# Side-chain preferences at an antibody interface with an Olivibacter HMA domain-containing protein

A histidine projects from a helix of the target, an HMA domain-containing protein from Olivibacter, and meets both chains of a designed antibody Fv. Around it lie a hydrophobic patch and loops that offer backbone groups and a glutamate. All structures and outcomes here are computed, so each change in binding is a prediction rather than a measurement.

Target sequence, which may be one domain of the protein: METLKFKTSLDTTSALKVIDPLLKGIEGLKKWTVDFDSIYNLLIVEGVGLCASEIVHCLQFAGFKVVRLYEEG

Starting Fv: VH: QVQLVESGGGSVQPGRSLRLSCEASGFTLSDYSMHWVRQPPGKGLEWVSSINAILGTTAYADSVKGRFTISRDNARNSLYLQMNSLRLEDTAFYYCAKTAGPGGYASARLDYWGQGTLVTVSS VL: QSVLTQPPSASGTPGQRVTISCSGSSSNFGDAHYYWYQQLPGTAPKLLIYRNNQRQSGVPDRFSGSRSGTSASLAISGLRSEDEADYYCAAWDYSLGARAVFGTGTKVTVL

The prefixes H: and L: mark the binder's heavy and light chains, and unprefixed residues belong to the target. Numbering is sequential along each chain and follows no antibody scheme. Each mutant is built from the baseline, the best design so far, and ranked against it.

## CDR-H2 and the neighbouring CDR-H3 loop

The first mutation, H:L55F, replaces a CDR-H2 leucine that rests against Leu22 and Phe61. The mutant ranks lower and is set aside. Its placement on the target is uncertain, so no contacts can be assigned. A rigid aromatic ring may fit this hydrophobic patch less readily than leucine does.

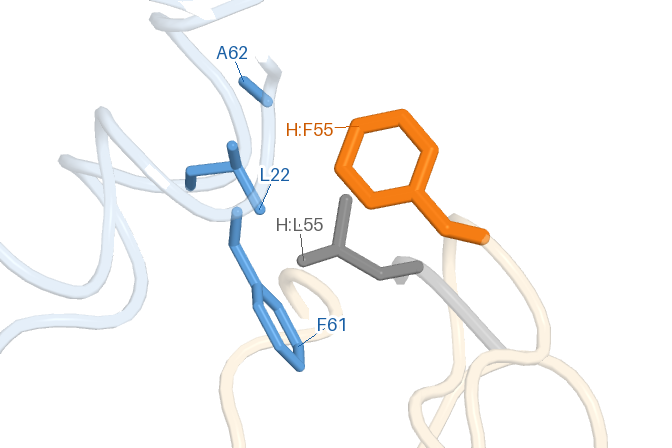
H:L55F beside Leu22, Phe61 and Ala62, with the old side chain in gray, the new one in orange and target residues in blue. Dashes in these pictures mark polar contacts in a single prediction; the text goes by what most predictions agree on, which may be fewer bonds.

H:G101F adds a ring at a CDR-H3 glycine that has no stable contact with the target. This mutant ranks higher and becomes the baseline. H:Phe101 lies along the loop formed by Gly25, Ile26 and Glu27, and probably helps by burying surface that glycine leaves uncovered.

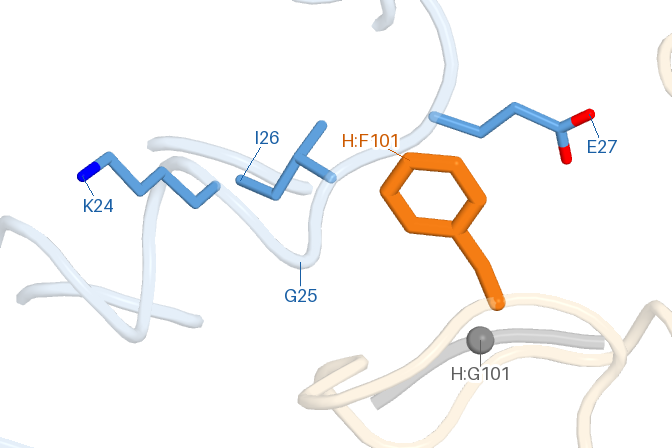
H:G101F beside Lys24, Gly25, Ile26 and Glu27.

H:L55M substitutes a flexible, unbranched side chain for the leucine, which in this baseline touches Leu22, Phe61 and Ala62. The result ranks lower, and leucine stays. Methionine reaches only Leu22, suggesting that shape matters here as well as hydrophobicity.

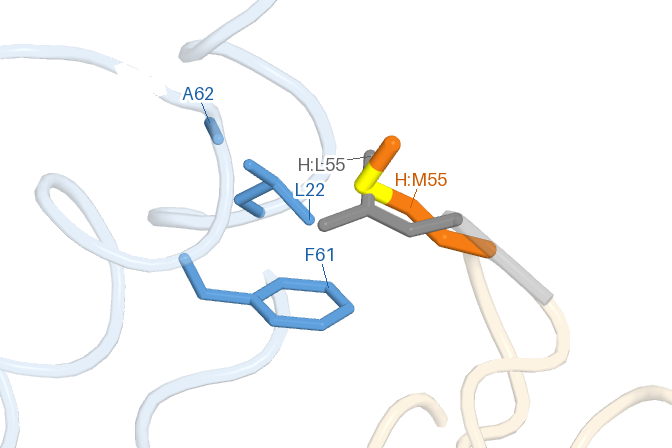
H:L55M with Leu22, Phe61 and Ala62.

## CDR-H3 across the target loop and helix

H:F101L, H:P102E and H:R109Y are introduced together. In the baseline, H:Phe101 covers Gly25 through Glu27, H:Pro102 grazes Gly25, and H:Arg109 forms a salt bridge with Glu27. The mutant ranks far lower and is discarded. It has no reliable bound arrangement. Removing a positive charge while adding a negative one near Glu27 is plausibly costly, as is losing the ring at H:101, but these effects cannot be separated.

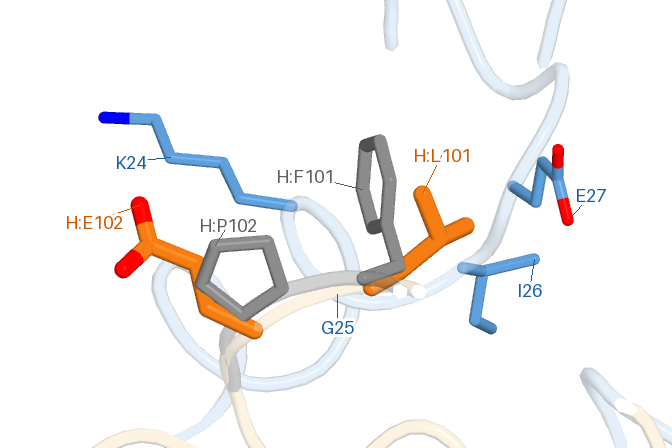
H:F101L and H:P102E, laid onto the earlier design's pose, with Lys24, Gly25, Ile26 and Glu27.

H:A106V enlarges an alanine that makes no persistent target contact. It ranks far lower, leaving the baseline unchanged. The mutant cannot be placed with confidence, and the contacts do not explain the loss. In this sequence background, a beta-branched residue may disturb the shape of CDR-H3.

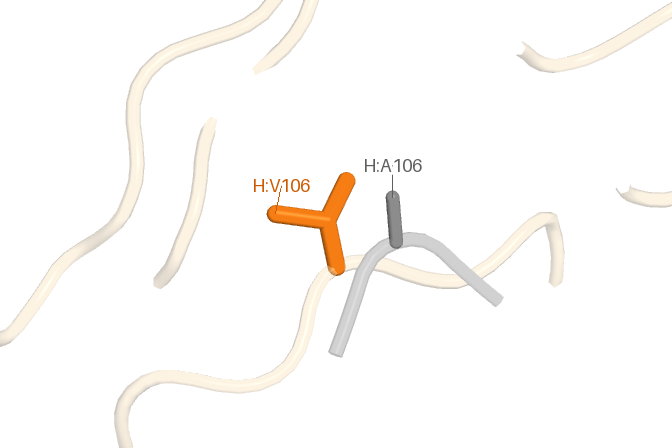
H:A106V, with no target residue close enough to be drawn.

H:Y105I replaces the tyrosine that lies across His57, Cys58 and Phe61 on the target helix. The mutant ranks lower and is not kept. Isoleucine retains only the Cys58 contact, so the breadth of the aromatic ring probably lets this position span neighbouring helical turns.

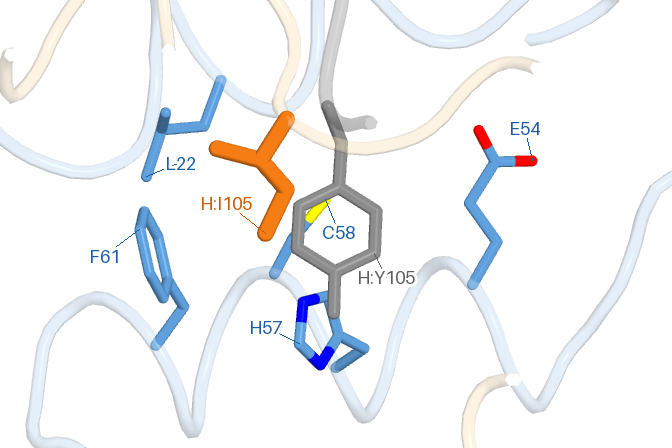
H:Y105I with Leu22, Glu54, His57, Cys58 and Phe61.

## Heavy and light chain loops around His57

The next mutant combines H:Y105R, L:A32S and L:Y94F. H:Tyr105 covers His57, Cys58 and Phe61, L:Ala32 brushes Cys51, and L:Tyr94 sits against Cys51, Ser53, Glu54 and His57. The combination ranks far lower and is dropped. No dependable complex emerges. Placing a charged arginine on a partly hydrophobic surface is a plausible cause, although it is not tested alone.

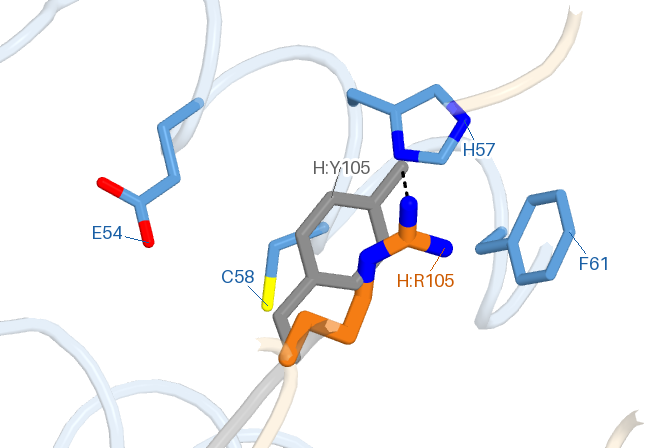
H:Y105R with Glu54, His57, Cys58 and Phe61.

H:Y105I and H:A106V are then paired, changing the tyrosine on the helix and the adjacent alanine, which lacks a steady contact. Far lower in rank, the pair is rejected. Its binding geometry is unresolved, but the result agrees with the losses that each mutation causes separately on this baseline.

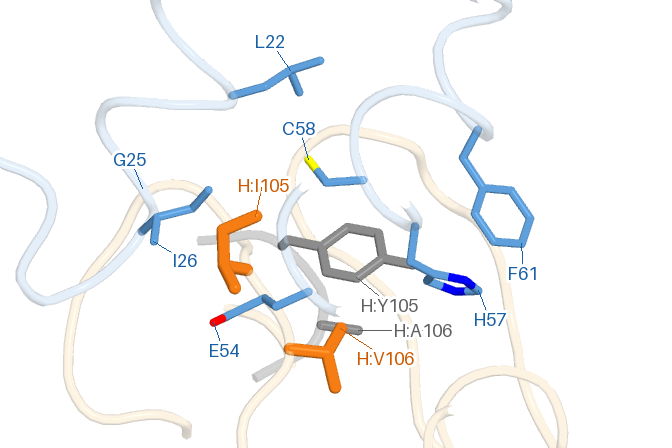
H:Y105I and H:A106V with Leu22, Gly25, Ile26, Glu54, His57, Cys58 and Phe61.

H:G103F and L:Y94L alter a glycine that skims Gly25 and the CDR-L3 tyrosine that contacts Cys51, Ser53, Glu54 and His57. This mutant ranks lower, so neither is retained. H:Phe103 makes only glancing contact with Pro21 and Gly25. L:Leu94 keeps Ser53 and His57, hydrogen-bonding to the latter through its own backbone, but loses Cys51 and Glu54. The added ring may bury too little to offset the reduced coverage of the helix.

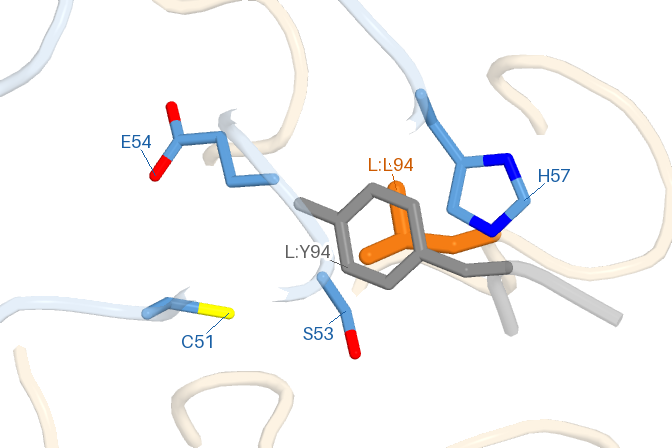
L:Y94L with Cys51, Ser53, Glu54 and His57.

Another combination comprises H:L55M, H:G104A and L:Y94F. Beforehand, H:Leu55 touches Leu22, Phe61 and Ala62, H:Gly104 just reaches Gly25, and L:Tyr94 has the contacts described above. The mutant ranks higher, and all three mutations enter the baseline. H:Met55 contacts Leu22 and Ala62, H:Ala104 still only grazes Gly25, and L:Phe94 holds Ser53, Glu54 and His57. Elsewhere, H:Ser107 gains a hydrogen bond to Glu54. Because methionine alone ranks lower, the gain probably involves the other mutations, perhaps through a stiffer CDR-H3 or a better seated light chain ring, but neither is isolated.

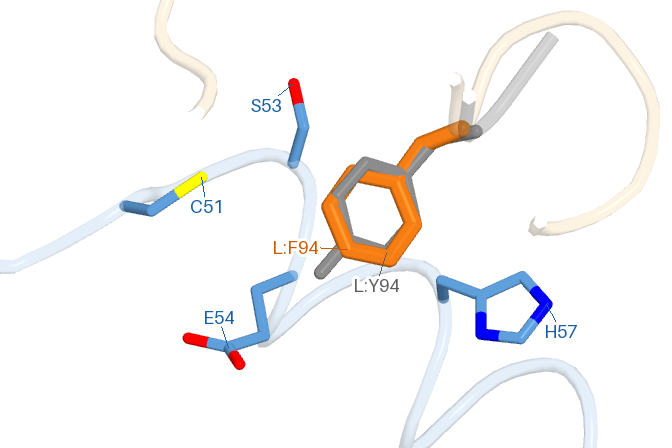
L:Y94F with Cys51, Ser53, Glu54 and His57.

H:G103Y, H:S107G and L:A32S follow. H:Gly103 lightly touches Pro21 and Gly25, H:Ser107 hydrogen-bonds to Glu54, and L:Ala32 brushes Cys51. Together the mutations rank lower, and the baseline stands. H:Tyr103 and L:Ser32 make only marginal contacts, and H:Gly107 loses the hydrogen bond. That loss, or added loop flexibility, may outweigh new packing of H:Met55 on Phe61 and of H:Tyr105 on Gly25.

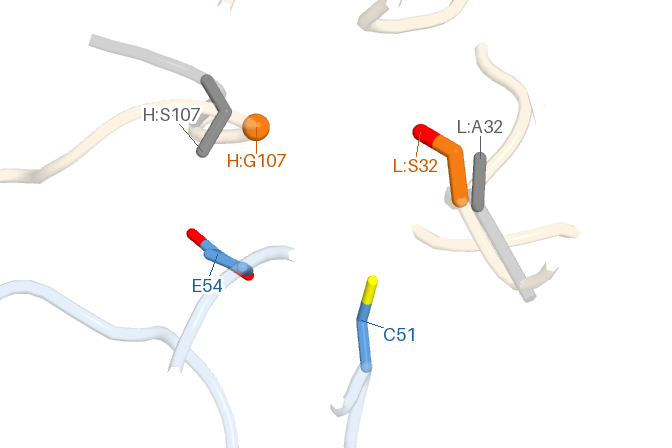
H:S107G and L:A32S with Cys51 and Glu54.

H:A106V and L:A100G change two alanines, neither in steady contact with the target. The ranking is essentially unchanged, and the pair is not adopted. Neither new residue engages the target. The contrast with the earlier valine mutants suggests that tolerance at H:106 depends on the surrounding sequence.

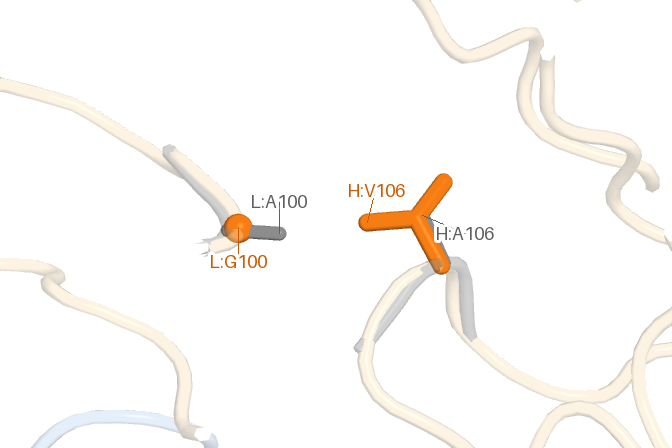
H:A106V and L:A100G, with no target residue near enough to be drawn.

## The hydrophobic patch and the surrounding loops

H:M55L restores leucine where methionine contacts Leu22 and Ala62, while L:A98F enlarges a CDR-L3 alanine that touches His57. Ranking higher, this mutant becomes the baseline. H:Leu55 again spans Leu22, Phe61 and Ala62, and L:Phe98 lies against His57. Fuller coverage of the patch and a larger surface against the histidine could both contribute.

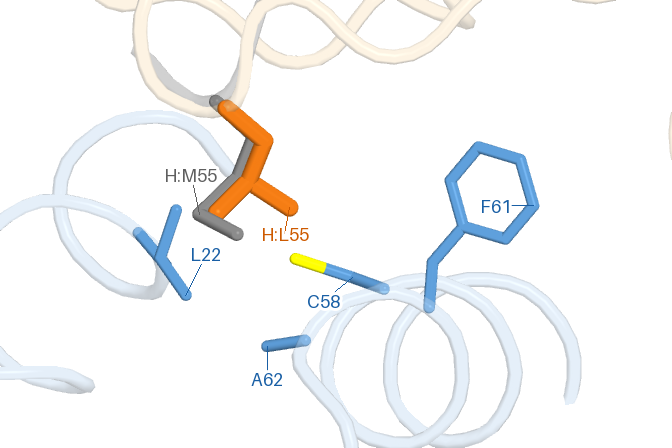
H:M55L with Leu22, Cys58, Phe61 and Ala62.

H:F101S and L:D31S place serine at two separate sites. H:Phe101 rests on Gly25 and Glu27, and L:Asp31 hydrogen-bonds to the backbone of Ala52 and Ser53 and to the Ser53 side chain. The mutant ranks far lower and is discarded. Its position on the target is too uncertain to give contacts. Serine probably replaces neither the ring's surface nor the carboxylate, which suits the exposed amide groups at the start of a helix. The share of each mutation is unknown.

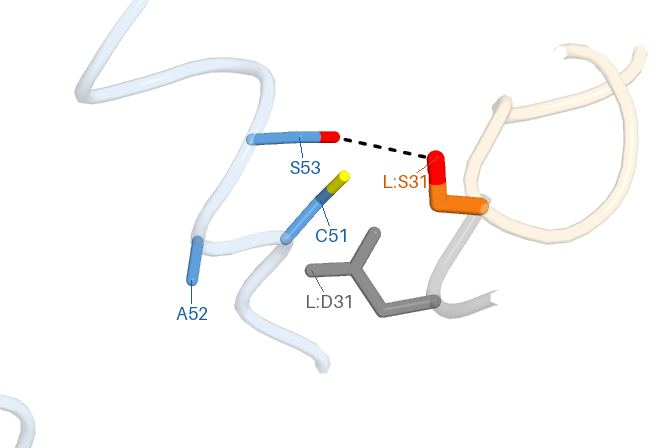
L:D31S with Cys51, Ala52 and Ser53.

H:I54V shortens the CDR-H2 isoleucine that sits against Pro21 and Leu22. It ranks about level with the baseline, which keeps isoleucine. Valine touches the same residues, so the extra carbon appears to add little.

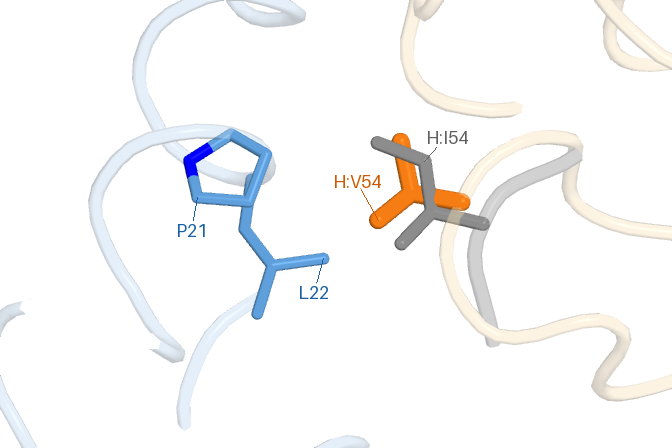
H:I54V with Pro21 and Leu22.

H:L55M is now made alone in the current baseline, where leucine contacts Leu22, Phe61 and Ala62. The mutant ranks lower, and leucine is retained. Methionine keeps Leu22 and Phe61 but loses Ala62. Elsewhere, H:Tyr105 loses Ile26 and H:Ser107 loses its hydrogen bond to Glu54. New hydrogen bonds link H:Tyr105 to the His57 backbone and L:Arg51 to the Gly49 backbone, and L:Asp31 meets Cys51. A poorer fit at the patch may shift the wider interface in ways these gains do not repay.

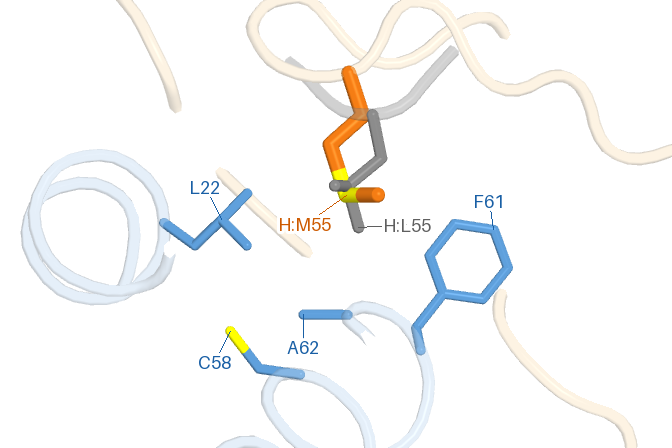
H:L55M with Leu22, Cys58, Phe61 and Ala62.

H:A106V is also made alone on this baseline, where the alanine still lacks a stable target contact. The rank hardly moves, and alanine stays. Valine makes no steady contact either. Its tolerance here does not require L:A100G and may reflect intervening changes such as the nearby H:G104A, although the contacts do not establish this.

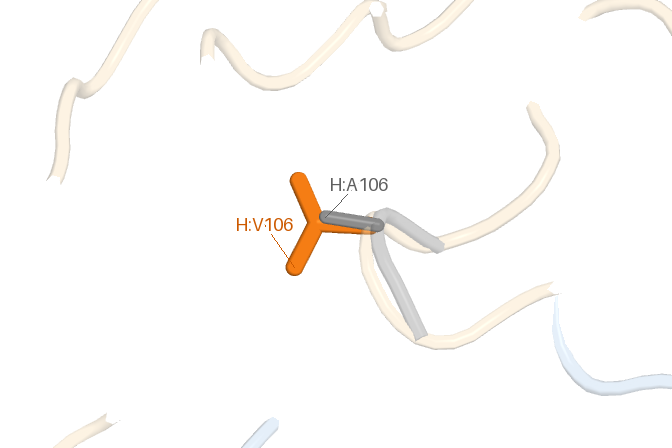
H:A106V, with no target residue within drawing distance.

L:F98A removes the CDR-L3 ring that lies against His57. This reversion ranks lower, so phenylalanine stays. Alanine still touches His57 and gains a hydrogen bond to it through its own backbone. The single mutation supports a contribution from the ring itself, probably through broader packing on the histidine.

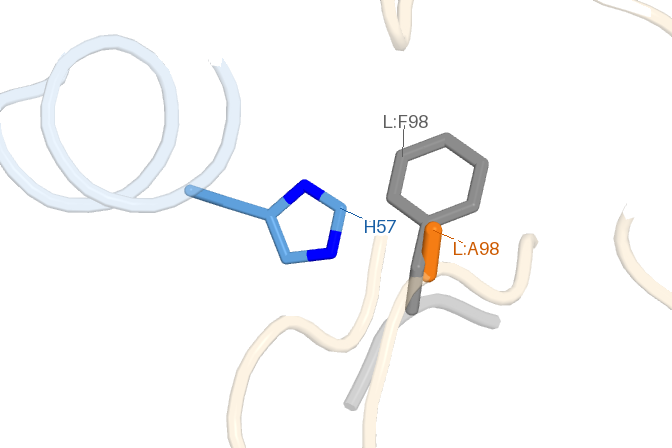
L:F98A with His57.

## The interface as a whole

The best design carries H:G101F, H:G104A, L:Y94F and L:A98F. It ranks far higher than the starting Fv, and its interface is predicted with confidence.

Final Fv: VH: QVQLVESGGGSVQPGRSLRLSCEASGFTLSDYSMHWVRQPPGKGLEWVSSINAILGTTAYADSVKGRFTISRDNARNSLYLQMNSLRLEDTAFYYCAKTAFPGAYASARLDYWGQGTLVTVSS VL: QSVLTQPPSASGTPGQRVTISCSGSSSNFGDAHYYWYQQLPGTAPKLLIYRNNQRQSGVPDRFSGSRSGTSASLAISGLRSEDEADYYCAAWDFSLGFRAVFGTGTKVTVL

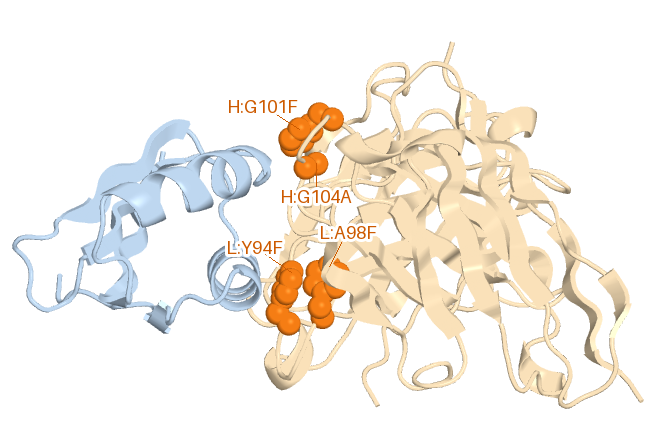
The final complex, with the target in pale blue, the binder in pale orange and side chains that differ from the start as orange spheres.

The predictions favor aromatic side chains around His57, supplied by H:Tyr105, L:Phe94 and L:Phe98. In the final model, H:Tyr105 hydrogen-bonds to His57, lies against Ile26 and Cys58, and forms a backbone-to-backbone hydrogen bond with Gly25. Another ring, H:Phe101, covers Gly25 and Glu27. Single mutations support the rings at H:101, H:105 and L:98, whereas the evidence for L:Phe94 and H:Ala104 comes only from combinations. On the hydrophobic patch, branched aliphatic residues are favored: leucine at H:55 against Leu22, Phe61 and Ala62, and either isoleucine or valine at H:54.

The favored design also keeps polar partners for the target: H:Arg109 for Glu27, H:Ser107 for Glu54, and L:Asp31 for Ala52 and Ser53. Mutants lacking these rank lower, though always with other mutations present. The hydrogen bonds from L:His33 and L:Arg51 to the backbone of Gly49 and Val48 are present but untested.

The predictions argue against methionine or phenylalanine at H:55, against trading the interface rings for smaller or charged side chains, and against removing the polar partners. Bulky residues at H:103 show no benefit in the combinations tried. Alanine is the safer choice at H:106, where valine is neutral in some backgrounds and very costly in another.